A nanobody against an NfeD-like domain from Sulfobacillus

A tryptophan sat in a loop of the target, close to strands bearing leucine and valine side chains and to several charged residues. This surface belonged to an NfeD-like C-terminal domain-containing protein from Sulfobacillus, and the binder set against it was a nanobody. All structures and binding effects described here came from computation, with none measured in the laboratory.

Target sequence: MSYRPSIDRLTGQSGTVIDTVPGERRGTGVVRVSGELWTAETDWPEALLPQTPVLVVGRSGLRLSVLPERGGSNEAN

Starting binder: QVQLQESGGGLVQPGGSLRLSCAASGSGFTINIAGWYRQVPGKERELVATITSGGTTLFADSARGRFTISRGNAKNTVYLQMNNLKPEDTAVYYCWSVLSDSSDYLTWGQGTQVTVSS

Modelled complex:
């Protein structure tokens, strides 16, 4: 069976940042999702610091795309 | 070049309800995952609710039990039904989506104000 493995099933799951994920897709960090470590990137404007709770919103190859559960203190939008 | 169009915000009394809508314009894609953030001025944006293409949902603790999220796949639209609204729900609500057409591009709406006040 040529089936995409568990990475495609991670969308919609929560995780936690382990190593800083640079903002604006400027690089990668590391997140833990379902007990496993994954390379991660984010479109969020600011970097996601360790221990930040995140949601998996997609992937690019073996990299997860994530968003923070809370973040951004920009006082206008 | 998808654009998100939000509607349904406004002023409501405590205990009231609002339904926010977020419609994606364009063609040749489907919504892989979408949801809502909200932001009170001077505070962090808070994830409120998400829904995947498979129907899996996740809610912030402050929203659980009062809000529901749904989608109309044929319409490329996501709805946030907010019931029993409280003053602490006052915020700008931002729709977002990730499309499954060619990459996991995140697209944001412009935000819609929800004000809960007596």

Numbering runs sequentially along each chain and follows no antibody scheme. At the start, the binder's framework residues Y37, R45 and W108 lay against that tryptophan, target W44, while binder R45 and L47 made backbone hydrogen bonds to target G71 and E69. The binder's variable loops, the CDRs, covered the nearby strands. Each variant was compared with the parent sequence, meaning the best design up to that point.

Were the binder to take on I33E, the predicted result would be a large loss of binding. In CDR1, I33 had rested on target T11 and V57, and with glutamate there the complex could not be modelled reliably. Burying a carboxylate beside valine, with no positive partner, was probably too costly.

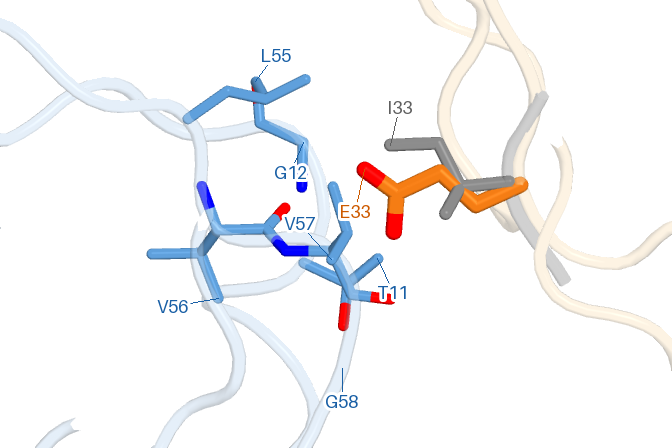
I33E laid onto the parent's pose near target T11 and V57, with the old side chain gray, the new one orange and target residues blue. These views use one predicted model apiece and draw its polar contacts as dashes; only those that persist from model to model count as bonds in the text.

Engineered into the parent sequence, D104P and Y105F together were predicted to loosen binding greatly. In CDR3, D104 had touched target G58 and R59 and hydrogen-bonded to the R59 backbone, whereas Y105 had no lasting contact. No dependable arrangement emerged for the variant, so neither swap could be singled out.

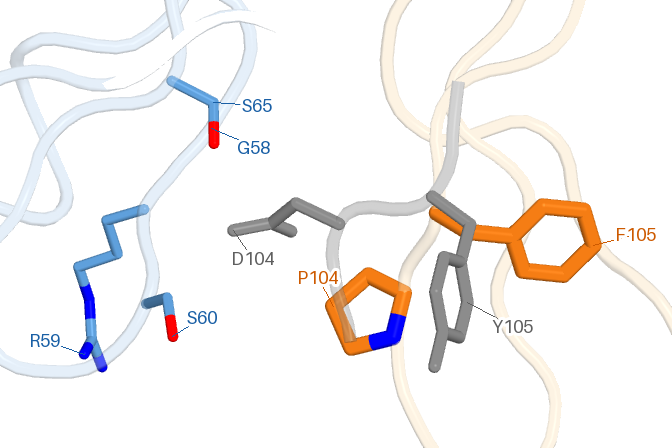
D104P and Y105F laid onto the parent's pose near target G58, R59, S60 and S65.

With N32D and G54D in place, the binder was expected to bind better. N32 in CDR1 had only grazed target T11, G54 in CDR2 had no steady contact, and neither aspartate engaged the target. The contacts did not explain the gain or say which swap supplied it. Both were carried into the parent sequence.

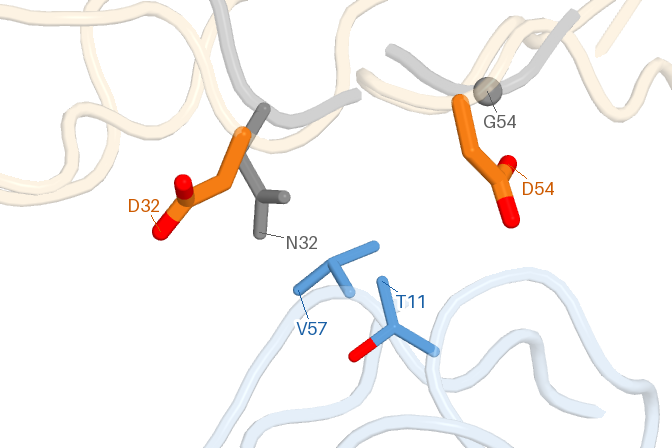
N32D and G54D, shown with target T11 and V57.

In terms of predicted binding, I33V with W96F was a step backward. Valine lost isoleucine's contacts with target T11 and V57. In CDR3, W96 had spanned target L55, V57 and L67, but phenylalanine reached only L67. Binder Y37 also left target L67 and binder E46 left target R70, although binder L58 met target G12. Both smaller side chains seemed to leave the hydrophobic surface less covered, and their shares of the loss could not be separated.

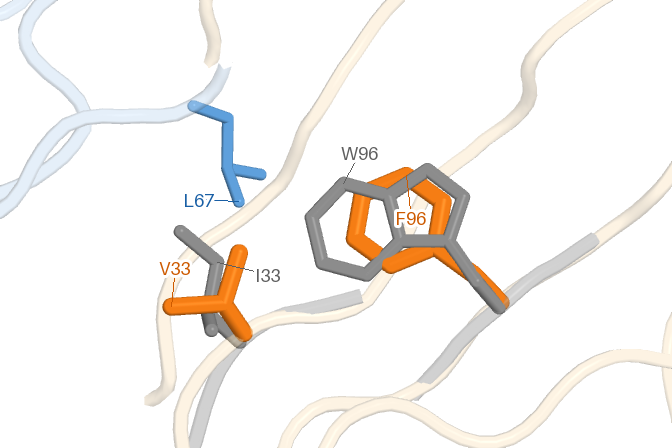
I33V and W96F near target L67, with the old binder laid onto the new pose.

Within the binder, L106P increased the computed affinity. Proline kept leucine's contacts with target D43 and L67, and the gains appeared beside it in CDR3. The backbone of binder D104 now hydrogen-bonded to target S65, and binder Y105 leaned on target E41 and hydrogen-bonded to it. Proline restricts the backbone, so it may have held the loop in a shape that suited the target. L106P joined the parent sequence.

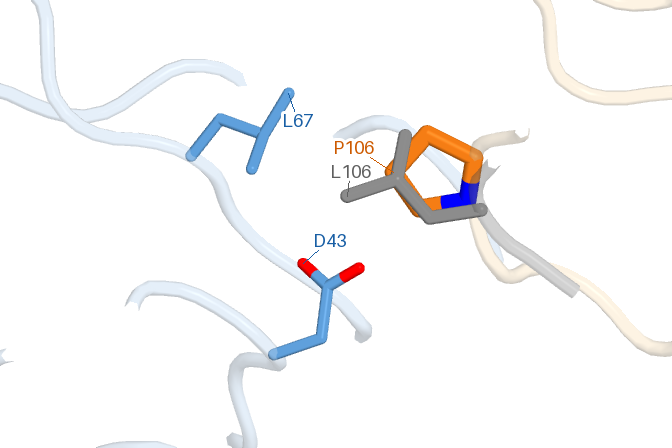
L106P beside target D43 and L67.

T52Y, compared with the parent sequence, was predicted to reduce affinity sharply. The CDR2 threonine had just brushed target T11 and G12, and the tyrosine variant found no convincing placement. A light contact need not mean spare room, and the ring probably crowded the target.

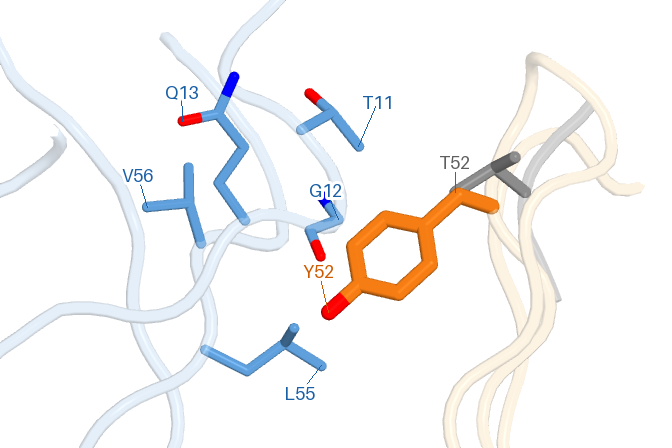
T52Y laid onto the parent's pose near target T11, G12 and Q13.

Had the binder taken on T50Y, the modelled result would have been much weaker binding. T50, also in CDR2, had sat against target L55, and with tyrosine the binding geometry became uncertain. A ring can pack well against leucine, but this space apparently suited something more compact.

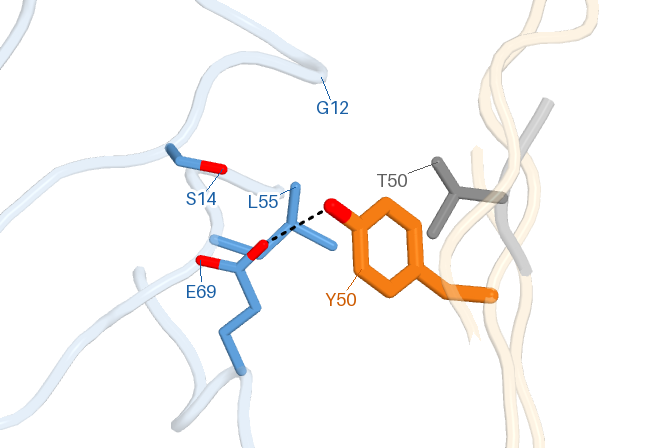
T50Y with target G12, S14, L55 and E69.

Introduced into the parent sequence, Y105F tightened predicted binding. Tyrosine had touched target R25 and E41, with a hydrogen bond to E41. Phenylalanine gave up that bond, kept both contacts and extended to target T42, D43 and S65. Removing the hydroxyl seemingly let the ring settle more fully, since even charged residues offer carbon surfaces to pack against. The swap was retained. It had earlier failed alongside D104P in a different parent, a reminder that a pair's result says little about either member.

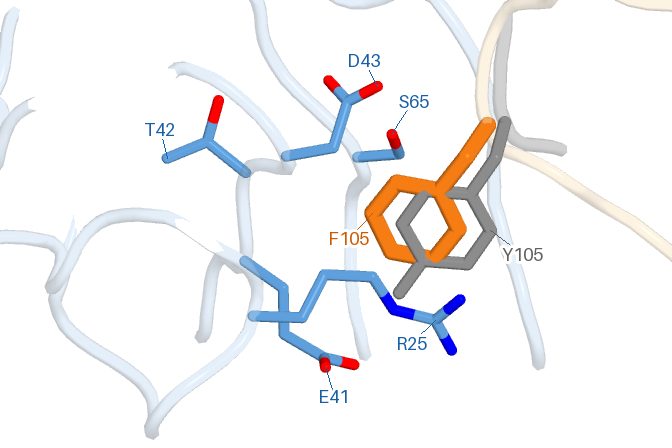
Y105F among target R25, E41, T42, D43 and S65.

With I33H and F105D in place, the binder was expected to bind far worse. The pair put a polar ring where isoleucine had met target T11 and V57, and a carboxylate where phenylalanine had lain beside target E41 and D43. No reliable complex was obtained, and either swap might have been responsible.

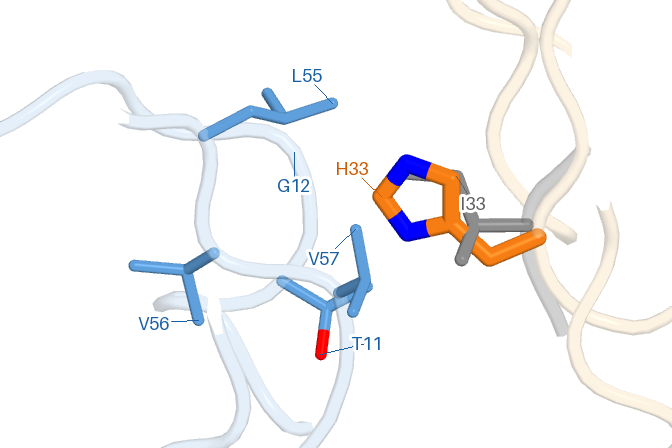
I33H laid onto the parent's pose near target T11, L55 and V57.

For computed binding, G55D with D104P was neither a clear gain nor a clear loss. Binder position 55, in CDR2, made no steady contact before or after. Proline at 104 kept the contact with target G58 and the backbone bond to S65, and also touched R59, suggesting that the aspartate side chain was dispensable here. The earlier failure of P104 with F105 had come in a parent lacking P106, among other differences, so context probably mattered. Neither swap was kept.

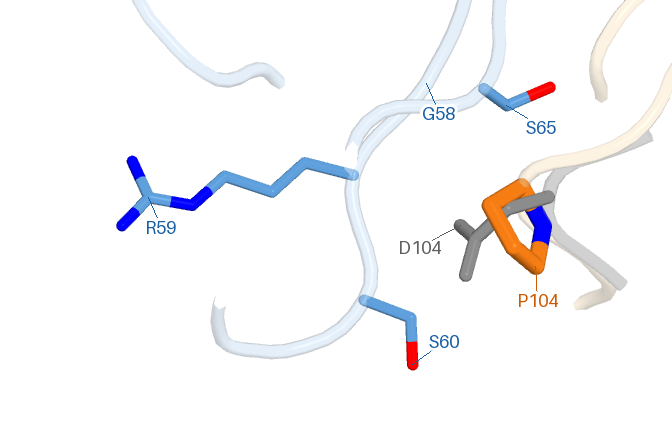
D104P beside target G58, R59, S60 and S65.

Within the binder, I33L and P106V together greatly decreased predicted affinity. Leucine still touched target T11 and V57, and valine still touched target D43 and L67, adding a backbone hydrogen bond to D43. However, the backbone of binder D104 traded target S65 for R25, and binder F105 lost target E41 and T42. This fitted the idea that proline organized CDR3, although the pair could not isolate its role.

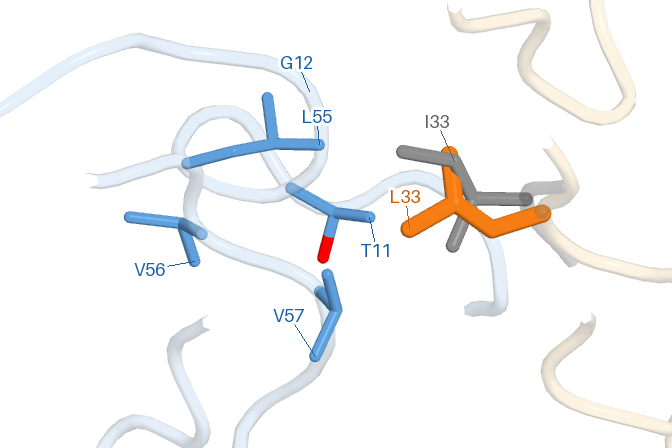
I33L, from the paired variant, near target T11, G12 and V57.

T50R, set against the parent sequence, was predicted to reduce affinity severely. Arginine exchanged threonine's contact with target L55 for a salt bridge to target E69, and the binder shifted. Binder I33 left target V57, the backbone bond from binder R45 to target G71 broke, and binder E44 moved close to the like-charged target E46. As with tyrosine, a large side chain appeared not to fit, and the salt bridge did not make up for the disruption.

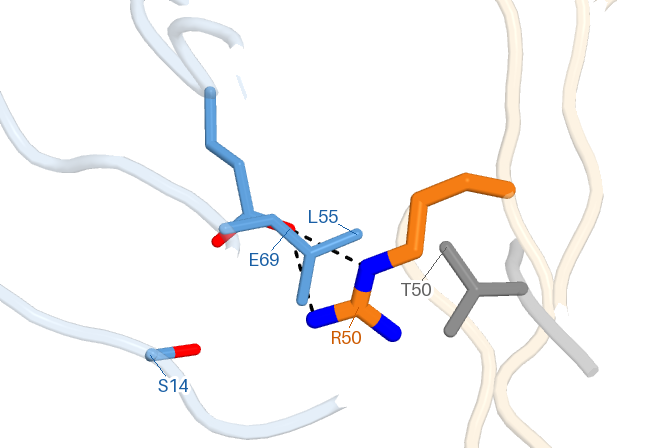
T50R with target S14, L55 and E69.

Were the binder to carry I33L alone, the expected result would be a loss of binding. Leucine kept target T11 and V57 and added G12, but binder T50 lost its contact with target L55. Leucine branches farther from the backbone than isoleucine, which may have disturbed the local fit. The loss was milder than with P106V included, suggesting that removing the proline had carried its own cost.

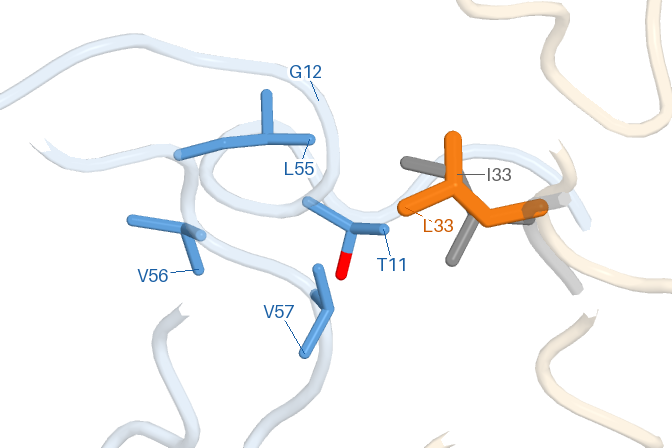
I33L near target T11, G12, L55 and V57.

Built into the parent sequence, L99F roughly preserved modelled binding. Neither side chain at this CDR3 position made steady contact with the target, which probably explained the tolerance. Binder I33 picked up a contact with target L55 without evident benefit, and the parent sequence stood.

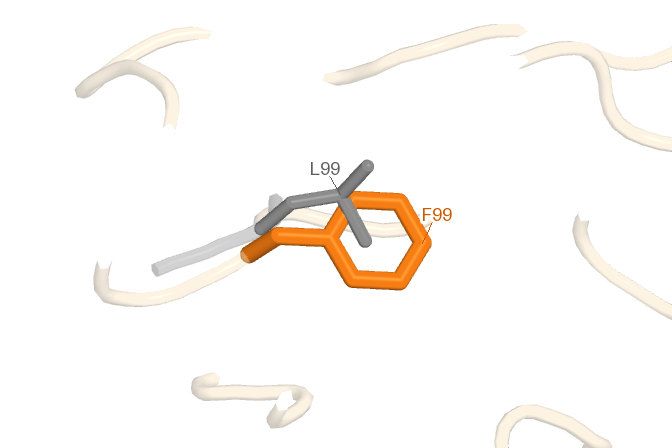
L99F, with no target residue close enough to be drawn.

With V98F in place, the binder was expected to bind much worse. This CDR3 valine had nestled against target V57, and phenylalanine left no trustworthy model of the complex. Both side chains are hydrophobic, so size or shape was the likelier problem.

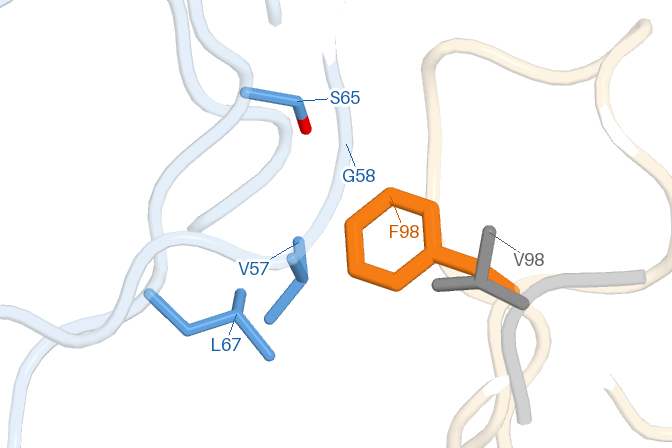
V98F laid onto the parent's pose near target V57, G58, S65 and L67.

In terms of predicted binding, F105D alone was a long step backward. The ring's broad packing gave way to a salt bridge with target R25, which also left the aspartate near negatively charged target D43, and the binder moved. Lost packing and repulsion plausibly outweighed the attraction. Since this swap did so much harm alone, its earlier pairing with I33H could not establish histidine's effect.

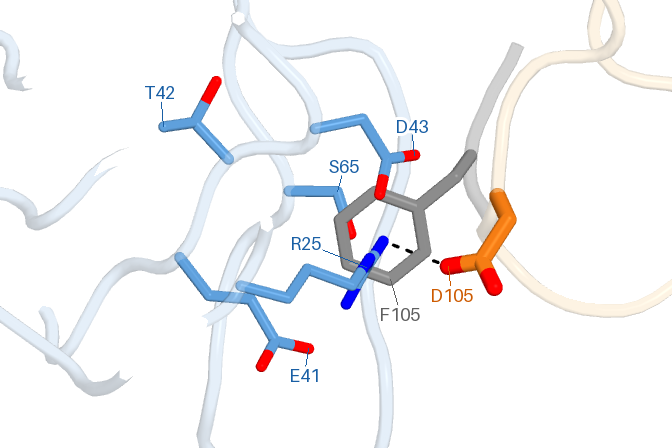
F105D among target R25, E41, T42, D43 and S65.

Within the binder, D104Y left the computed affinity about the same. Tyrosine kept the contact with target G58 and the backbone bond to S65, hydrogen-bonded to target E41, and spread over R59, S60 and L64. Why these additions brought no gain was unclear. Aspartate, proline and tyrosine all preserved the S65 bond in this parent, hinting that the backbone mattered more than the side chain. D104 stayed.

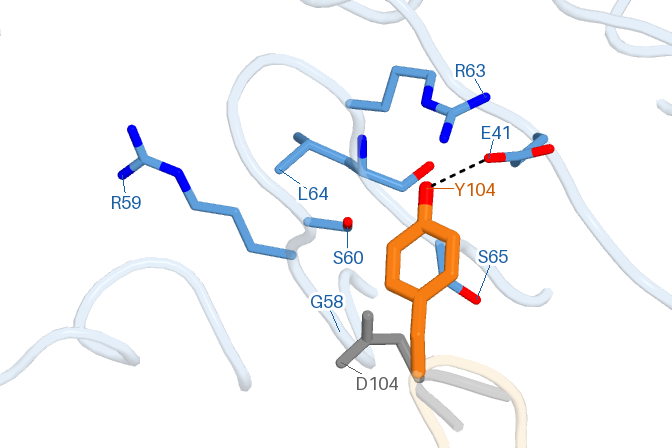
D104Y beside target E41, G58, R59, S60, L64 and S65.

F105L, compared with the parent sequence, was predicted to reduce affinity. Leucine kept target R25 but lost E41, T42, D43 and S65. It fared less badly than aspartate, yet hydrophobicity alone seemed insufficient without the breadth of a flat ring.

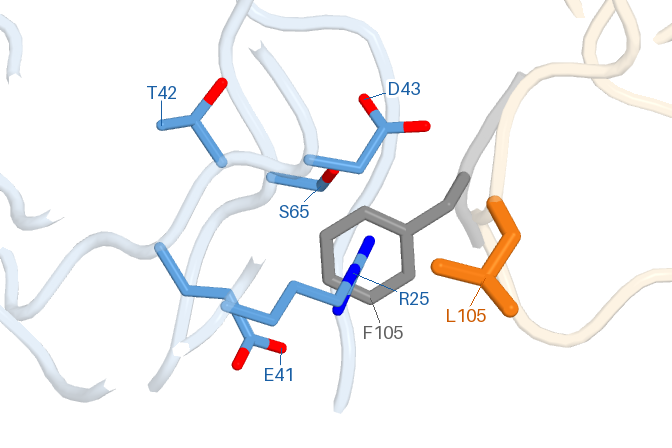
F105L with target R25, E41, T42, D43 and S65.

Had the binder taken on W96V, the predicted result would have been a heavy loss of binding. Tryptophan had bridged target L55, V57 and L67, and the valine variant could not be placed with confidence. A short side chain probably left a gap over this patch, consistent with the reduced reach of phenylalanine earlier.

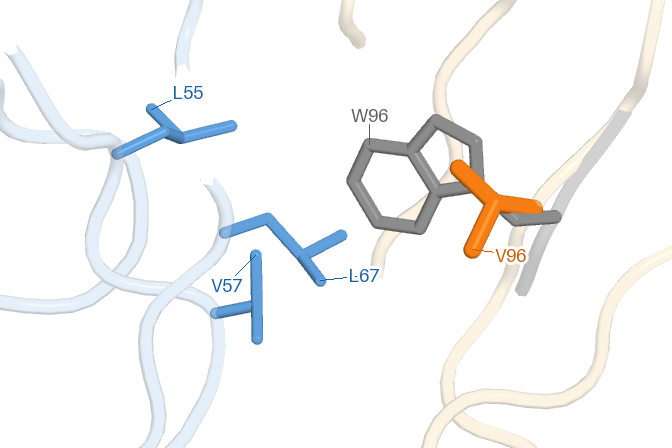
W96V laid onto the parent's pose near target L55, V57 and L67.

The best design overall carried N32D, G54D, Y105F and L106P. It was predicted to bind far better than the starting nanobody, and its interface was modelled with confidence.

Final binder: QVQLQESGGGLVQPGGSLRLSCAASGSGFTIDIAGWYRQVPGKERELVATITSDGTTLFADSARGRFTISRGNAKNTVYLQMNNLKPEDTAVYYCWSVLSDSSDFPTWGQGTQVTVSS

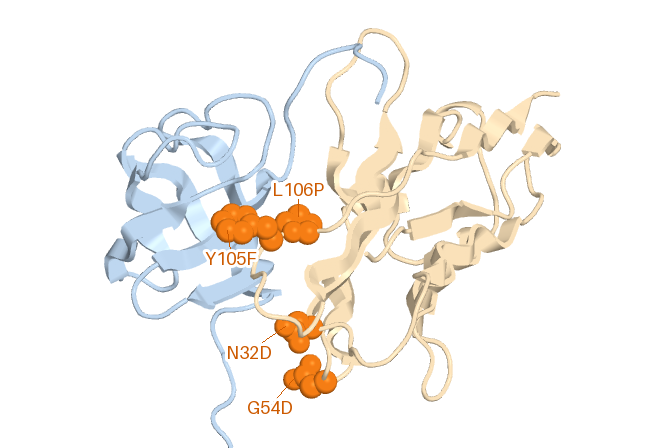
The whole final complex, with the target pale blue, the binder pale orange and the side chains that differ from the start as orange spheres.

The predictions favored a closely fitted cover for target L55, V57 and L67. That meant a broad tryptophan at binder position 96, isoleucine at 33, and compact side chains such as valine at 98 and threonine at 50 and 52. In CDR3, they favored phenylalanine at 105, lying across target R25, E41 to D43 and S65, and proline at 106, which apparently positioned the backbone of 104 to bond with target S65. With that loop in place, positions 99 and 104 tolerated other side chains. The aspartates at 32 and 54 helped as a pair for reasons unknown.

The framework supplied the rest of the modelled interface, although no swap tested it. Binder Y37, R45 and W108 packed around target W44, binder R45 and L47 bonded to the target backbone, and binder E46 formed a salt bridge with target R70. Around this arrangement, the predictions argued against bulk at binder positions 50, 52 and 98, a small side chain at 96, negative charge at 33 or 105, and any salt bridge bought at the expense of close packing.